Student: One target phenylalanine stands out, touched by three aromatic side chains of the starting minibinder. The target is Hit, a histidine triad domain-containing protein from the Parcubacteria group.

Target sequence: MDCIFCKIIRGEEPASMVYEDEMVLGFMTPHQFHEGMCLVTSKQHIDHFMDLPEDVAVRIIQTAQKIAKNIMREFQPQRVGYVVAGFGVLHAHLNIVSMKCRHDITSKHFAYMGDNGEFQFSESHLPTAARAELDQLAARIKV

Starting binder, 64 residues: MTARERIRRRARAWAAEQGYPPVEVRFGDEIDDDDYDGIFPFQAKDDDGNLIDVVIRPIPEDER

In silico complex, binder last:
């Protein structure tokens, strides 16, 4: 009930949409480490990606390919990366990552040396993009 | 001490704790495009609070 993706799906929280159909929703992520970063999630609240109905899982991948082509056109990264992990939001989703180097899904994205000299491995150091910025980026890659 | 001097000092200490051989630290545009074997890229803040790219890499044996 308190799942942020479910709230977005119900229209109770804002998001910058890049795709929607009856099964899945795609929207921009708040930390634009590189322009174009987004995700595709099932509309059903299912925690583990492996438990998705087969047709939903296929739709997620098909949608991700369409979005990735737009990311390549608009932002010209070196590659688009695709990551399923699920430790953050417990609602199955595929992260679509605009990559300029191979470390963009690992330490370059997440490793941060704070003021105390200790490493943190998260996105907490990254700025949160303004809604207007996310809307403009979404419009460029919307399917 | 500048942010770069502090970051360099702490990154070298961290690398030693991890068991790396002697390392160098590079910032921003000093970073080569794609030799990532034995390197560790991360981010830190400069003295103005801006995020900067940093890498730790082994000093080649022929330069030690």
């Amino acid at each position: 009930m308190d799942c942020i993706f479910c709230k977005i799906i119900r229209g109770e929280e804002p998001a910058s949409m890049v795709y929607e159909d009856e099964m899945v929703l795609g929207f921009m992520t708040p930390h634009q480490f590189h322009e174009g970063m987004c995700l595709v999630t099932s509309k059903q609240h299912i925690d583990h990606f492996m438990d998705l109905p087969e047709d939903v899982a296929v739709r997620i991948i098909q949608t991700a390919q369409k979005i990735a082509k737009n990311i390549m056109r608009e932002f010209q990264p070196q590659r688009v990366g695709y990551v399923v992990a699920g430790f953050g939001v417990l609602h199955a989703h595929l992260n679509i990552v605009s990559m300029k180097c191979r470390h963009d899904i690992t330490s370059k994205h997440f490793a941060y040396m704070g003021d105390n000299g200790e490493f943190q491995f998260s996105e907490s150091h990254l700025p949160t993009a303004a809604r207007a910025e996310l809307d403009q980026l979404a419009a460029r890659i919307k399917v | 001490m500048t942010a770069r001097e502090r970051i360099r000092r702490r990154a070298r200490a961290w690398a030693a704790e991890q068991g790396y051989p002697p390392v160098e630290v590079r910032f921003g545009d000093e970073i080569d495009d794609d030799d990532y074997d034995g390197i560790f890229p991360f981010q830190a803040k400069d003295d103005d609070g801006n995020l900067i790219d940093v890498v730790i890499r082994p000093i080649p044996e022929d330069e030690r």

Tutor: That is target F119, met by binder W14, F40 and F42. Nearby, the binder's second strand pairs with a target strand through backbone hydrogen bonds from binder Q43 to target A111 and M113. All structures and binding outcomes here are computed, not measured.

Student: Does the Q43P variant bind less well than the starting design?

Tutor: Yes, less well, by prediction. Besides pairing the strands, glutamine hydrogen-bonds to target H125. With proline, no reliable bound arrangement emerges. Proline lacks a backbone NH and a polar side chain, so it probably disrupts both interactions.

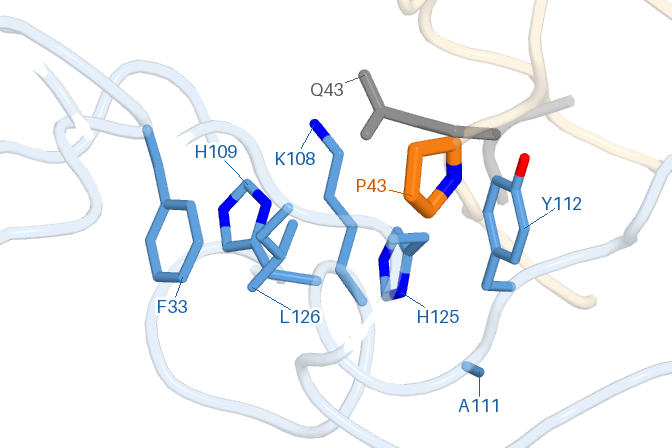
Q43P near target A111, Y112 and H125, with the old side chain gray, the new one orange and target residues blue. Only one of the repeated predictions is pictured each time, with dashes for its possible hydrogen bonds; the text counts only contacts that most of the models share.

Student: I'm tempted to drop F40P. Would that mean missing a better binder?

Tutor: No, predicted binding is about the same. Binder F40, on the second strand, rests against target S107, A111, F119 and F121, whereas proline only grazes H103 and S107. Binder D53 gains contact with target K108, which may compensate. The start remains the running best.

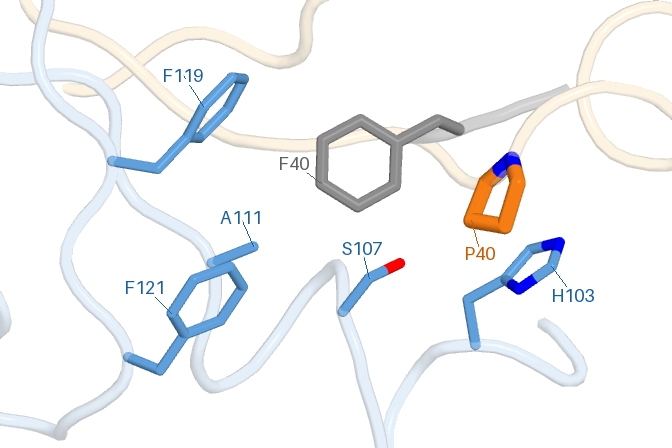
F40P with target H103, S107, A111, F119 and F121.

Student: In which direction does F40W push binding?

Tutor: Downward, in the prediction. The binder no longer settles convincingly on the target. Tryptophan's larger ring may not fit where phenylalanine lies against target A111, F119 and F121.

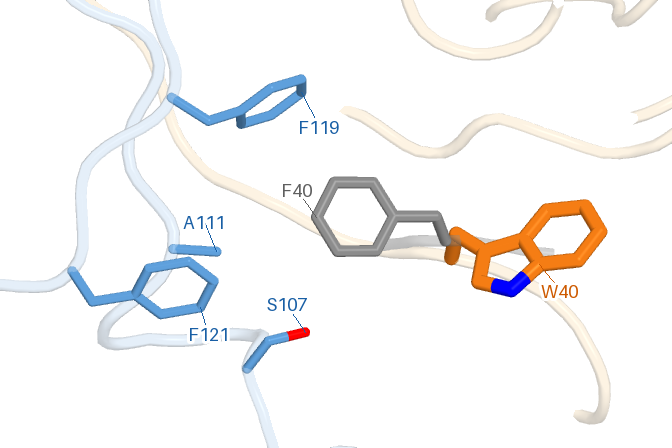
F40W beside target S107, A111, F119 and F121.

Student: Say we engineer F40H into the binder. Gain, loss, or no real change?

Tutor: A predicted loss, with no dependable placement. Histidine may be too polar for that largely hydrophobic patch. Since proline is tolerated, an ill-suited aromatic ring seems to cost more here than giving up phenylalanine's contacts.

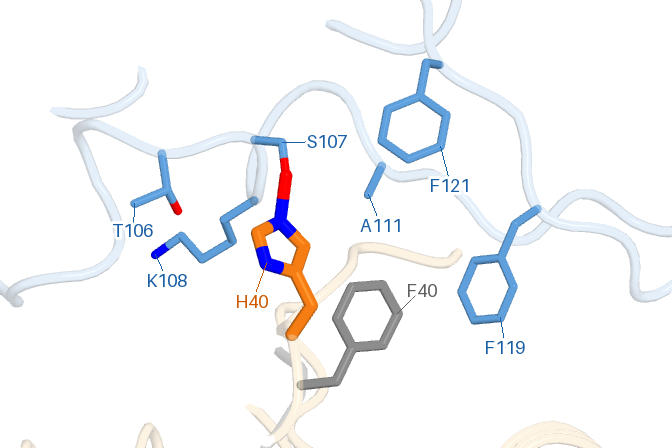
F40H among target S107, K108, A111, F119 and F121.

Student: Does F42V bind less well than the running best?

Tutor: Yes, it is expected to. Binder F42, on the same strand, covers target A111, M113 and F119, and with valine the complex becomes uncertain. Valine suits strands but is probably too short to span that surface.

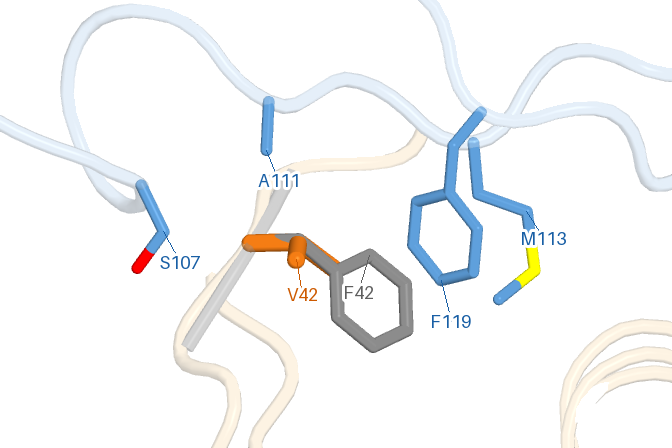
F42V facing target A111, M113 and F119.

Student: Would dropping P41K from the panel mean missing a better binder?

Tutor: No, drop it; computed binding declines. Binder P41 sits between the two phenylalanines, touching target H103 and K108 while its backbone hydrogen-bonds to S107. The lysine variant has no clear docking position. It may suffer from a looser backbone, or from a positive charge beside target K108.

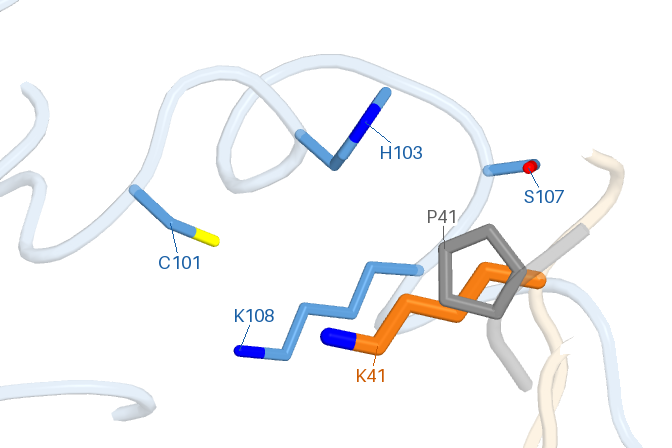
P41K near target H103, S107 and K108.

Student: Which way does P41Y/F42V push binding?

Tutor: Downward again, as modelled. No trustworthy complex shows what replaces proline's contacts with target H103 and K108, or phenylalanine's with A111, M113 and F119. F42V is unfavorable alone, so this step shows only that tyrosine fails to rescue it.

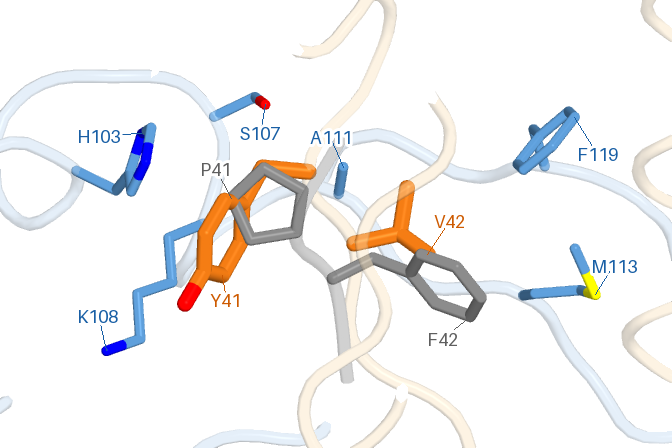
P41Y/F42V with target H103, K108, A111, M113 and F119.

Student: Say we introduce D29M/D34Y. Gain, loss, or no real change?

Tutor: A predicted gain, and this becomes the running best. Neither of these binder loop aspartates has a lasting target contact. The new Y34 lies against target C101, while M29 has no stable partner at this step. Tyrosine's broad ring plausibly adds useful packing, but the substitutions arrive together, also removing two negative charges, so neither gets sole credit.

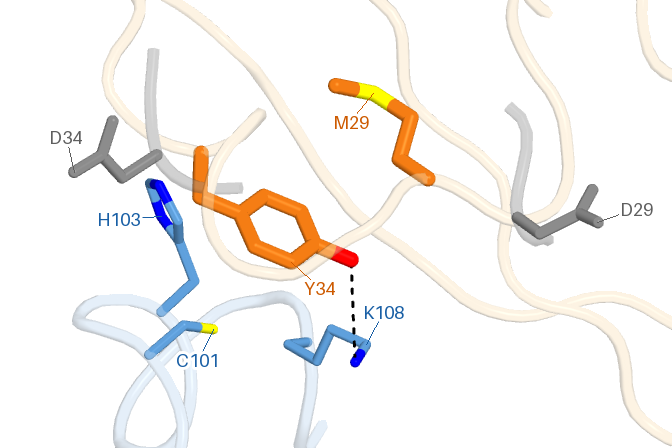
D29M/D34Y with target C101, H103 and K108.

Student: Does Y34D/K45Y bind less well than that new running best?

Tutor: Yes, far less well in the prediction. It removes the binder ring touching target C101 and replaces binder K45, which lies against target Y112. The variant cannot be placed reliably. Lysine's flexible chain and charge may suit the aromatic Y112, though either substitution could be responsible.

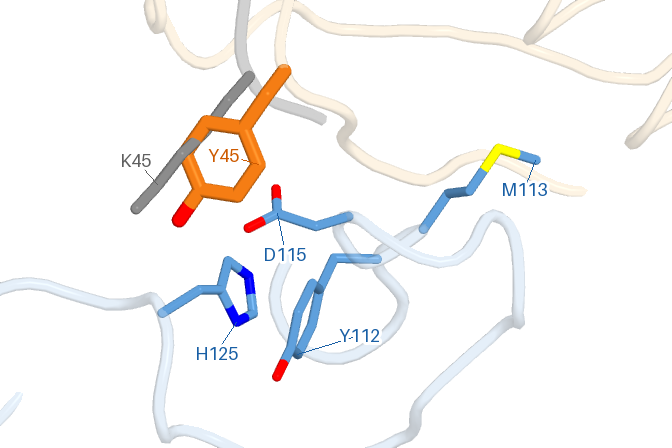
K45Y near target Y112, M113, D115 and H125.

Student: I'm tempted to leave out Q43N. Would I miss a better binder?

Tutor: No, leave it out; predicted binding falls. The backbone pairing with target A111 and M113 survives, but asparagine touches H125 without hydrogen-bonding to it, probably because it is one carbon shorter. Elsewhere, binder Y34 loses target C101, while binder D33 gains packing against target R102 and a hydrogen bond to its backbone.

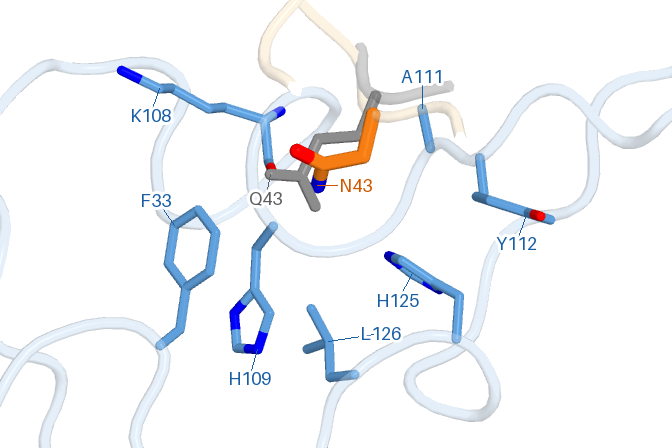
Q43N beside target A111, Y112 and H125.

Student: In which direction does Q43F move binding?

Tutor: Downward, by prediction. The ring reaches target F33, K108, H125 and L126, and the strands stay paired. However, the hydrogen bond to H125 goes, as do binder P41's bond to target S107 and binder Y34's contact with target C101. The bulk may shift the binder enough to outweigh the added packing.

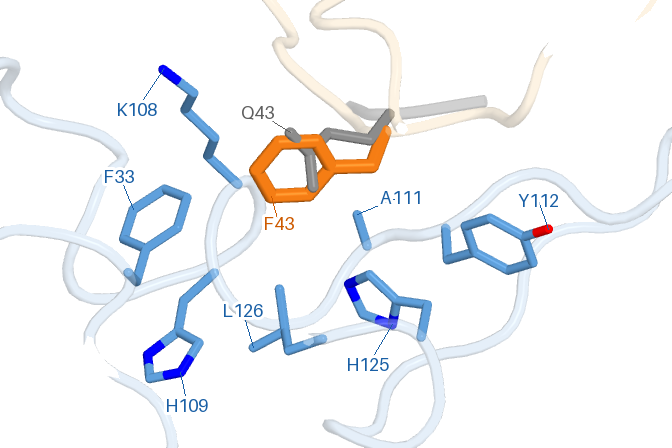
Q43F among target F33, K108, H125 and L126.

Student: Suppose we build in Q43I. Gain, loss, or no real change?

Tutor: A large predicted loss, leaving no convincing complex. Isoleucine's side chain cannot hydrogen-bond to target H125, and its branching near the backbone may crowd the site. All the replacements tried suggest that binder position 43 needs both glutamine's reach and its polar tip.

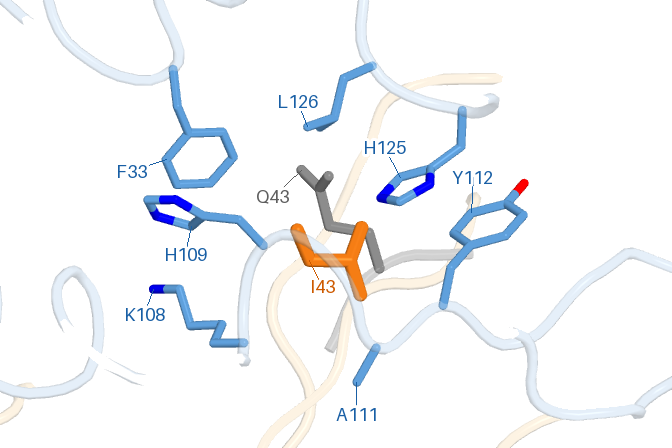
Q43I near target A111, Y112, H125 and L126.

Student: Does R10S bind less well than the running best?

Tutor: No, it is predicted to bind better, and it is carried forward with D29M/D34Y. At this position on the binder's first helix, arginine and serine both touch target M113 and G117, so the contacts don't explain the gain. Perhaps a small, neutral side chain fits there more easily than a long, charged one.

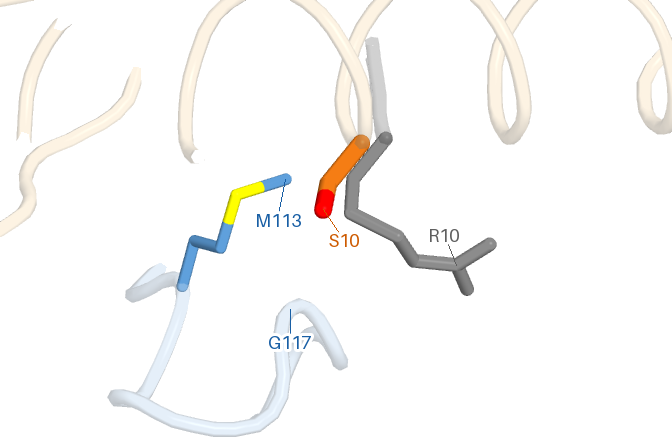
R10S beside target M113 and G117.

Student: If I drop A11S/L51I, do I miss a better binder?

Tutor: No; modelled binding declines. Binder position 11, on the first helix, only brushes target M113 with either residue. On the binder's third strand, L51 sits against target Y112 and H125, which isoleucine scarcely reaches. That weaker packing is a plausible cause, although the pair doesn't isolate it.

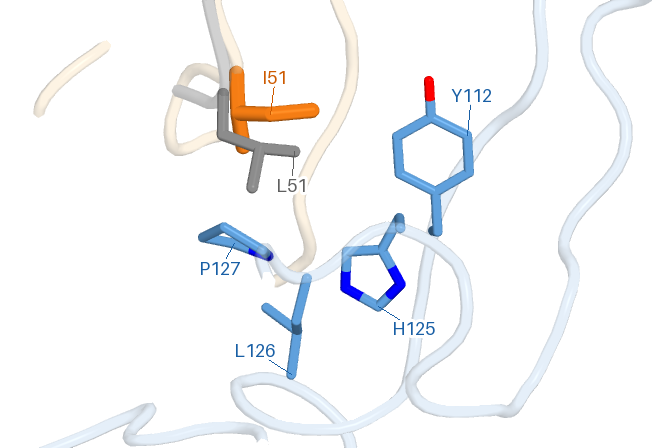
L51I with target Y112, H125, L126 and P127.

Student: Where does M29D/F42R push binding?

Tutor: Steeply downward, according to the prediction. In the running best, binder M29 now rests on target K108, and F42 still covers target A111, M113 and F119. The variant finds no reliable fit. Arginine's charge probably suits that nonpolar patch poorly, and losing methionine may contribute too.

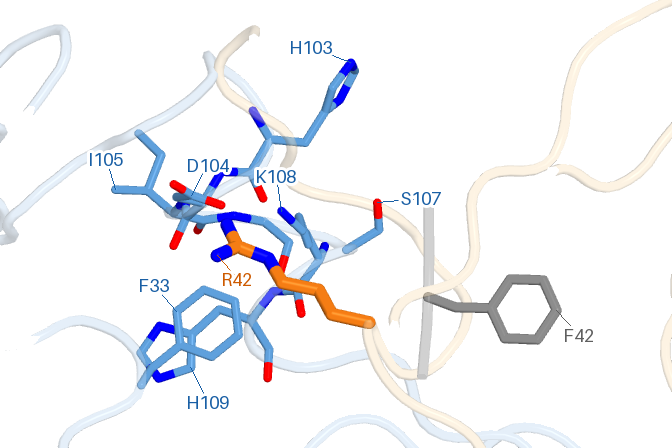
F42R, with the variant laid onto the earlier design's pose, near target F33, H103, S107 and K108.

Student: Say we engineer in K45I/L51G. Gain, loss, or no real change?

Tutor: A large computed loss. Binder K45 and L51 both press against target Y112, and L51 also meets H125. Isoleucine merely skims target Y112, M113 and D115, and glycine keeps no lasting contact. Binder I7 picks up target M113, but that apparently cannot make up for loosening both contacts with Y112.

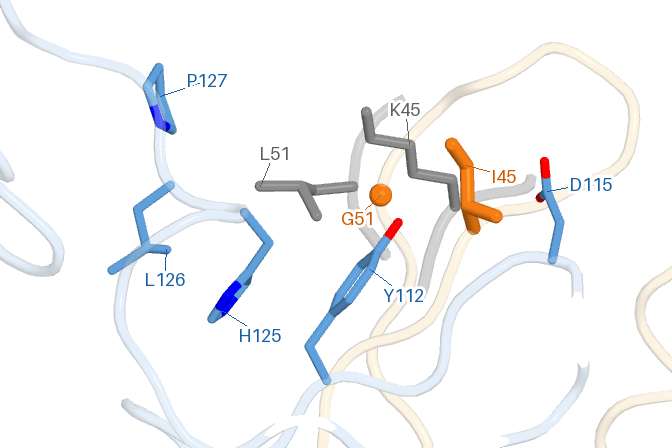
K45I/L51G around target Y112, D115 and H125.

Student: Does Y36D bind less well than the running best?

Tutor: No, it is expected to bind better, so it is kept. Binder Y36, in a loop, touches target H103 in the starting design but has no stable contact by this step. With aspartate, its backbone hydrogen-bonds to H103. Its neighbors also engage target R102: binder Y34 pairs backbone to backbone, D35 bonds through its own backbone, and D37 packs against it. Aspartate may favor a loop shape that brings the main chain close, helped by attraction to the arginine.

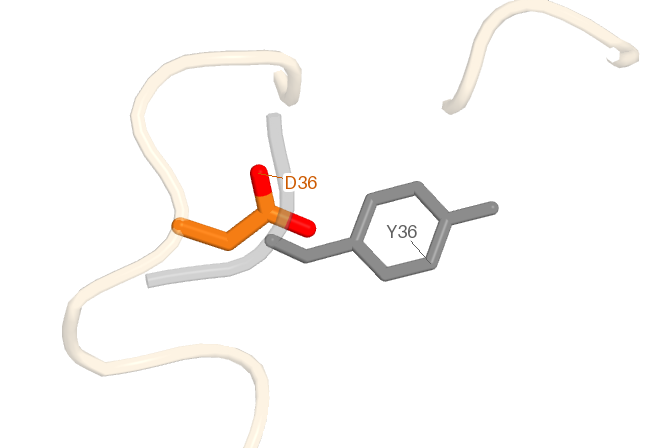
Y36D, with no target residue close enough to be drawn.

Student: I'm tempted to drop A11F/F42I. Would that mean missing a better binder?

Tutor: No, drop it; predicted binding falls sharply, and the bound arrangement is uncertain. Binder A11 only grazes target M113, but may lack room for a ring. Isoleucine, meanwhile, removes the aromatic surface covering target A111, M113 and F119. Their effects cannot be separated.

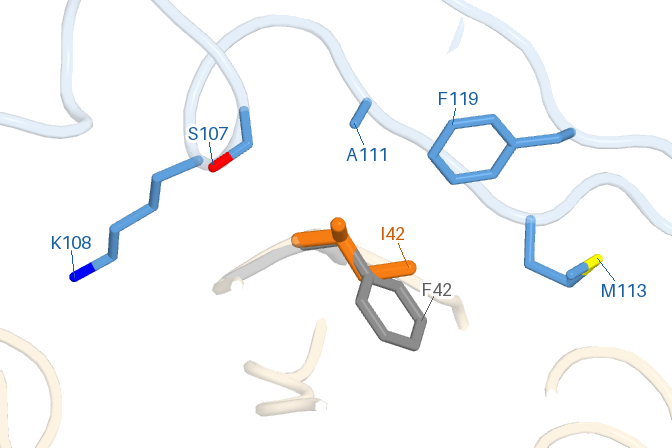
F42I facing target A111, M113 and F119.

Student: Which design is best overall?

Tutor: The one carrying R10S/D29M/D34Y/Y36D. It is predicted to bind far better than the start, with a confidently modelled interface.

Final sequence: MTARERIRRSARAWAAEQGYPPVEVRFGMEIDDYDDDGIFPFQAKDDDGNLIDVVIRPIPEDER

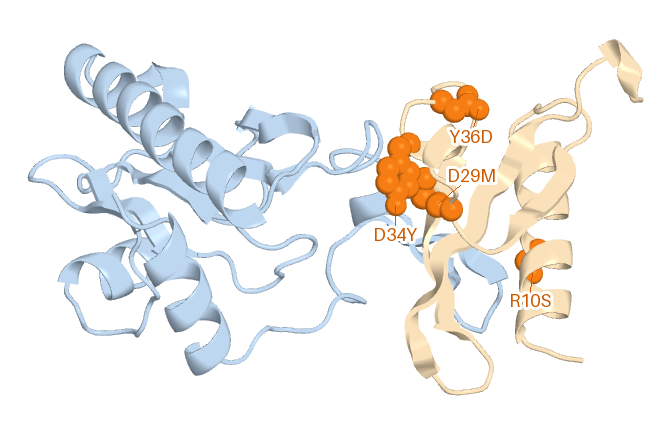
The whole final complex, with the target pale blue, the binder pale orange and the side chains of R10S/D29M/D34Y/Y36D as orange spheres.

Student: So what does this target want from a binder?

Tutor: The predictions favor a binder strand paired with target A111 and M113, with glutamine at 43 to hydrogen-bond to target H125. Beside it, they favor proline at 41 and phenylalanine at 42, which joins binder F40 and W14 around target F119. Position 40 also tolerates proline. Binder K45 and L51 supply the side chains that cover target Y112.

Around that core, they favor a small serine at binder position 10 and a loop carrying M29, Y34 and D36. In the final model, that loop meets target C101, R102, H103 and K108, and salt bridges join binder D35 to target R102 and binder D53 to target K108.

In the binder, they argue against tryptophan or histidine at 40, lysine at 41, valine at 42, and proline, asparagine or the hydrophobic residues tried at 43. Isoleucine or arginine at 42 and substitutions at 11, 45 and 51 also look risky, though that evidence comes only from paired changes.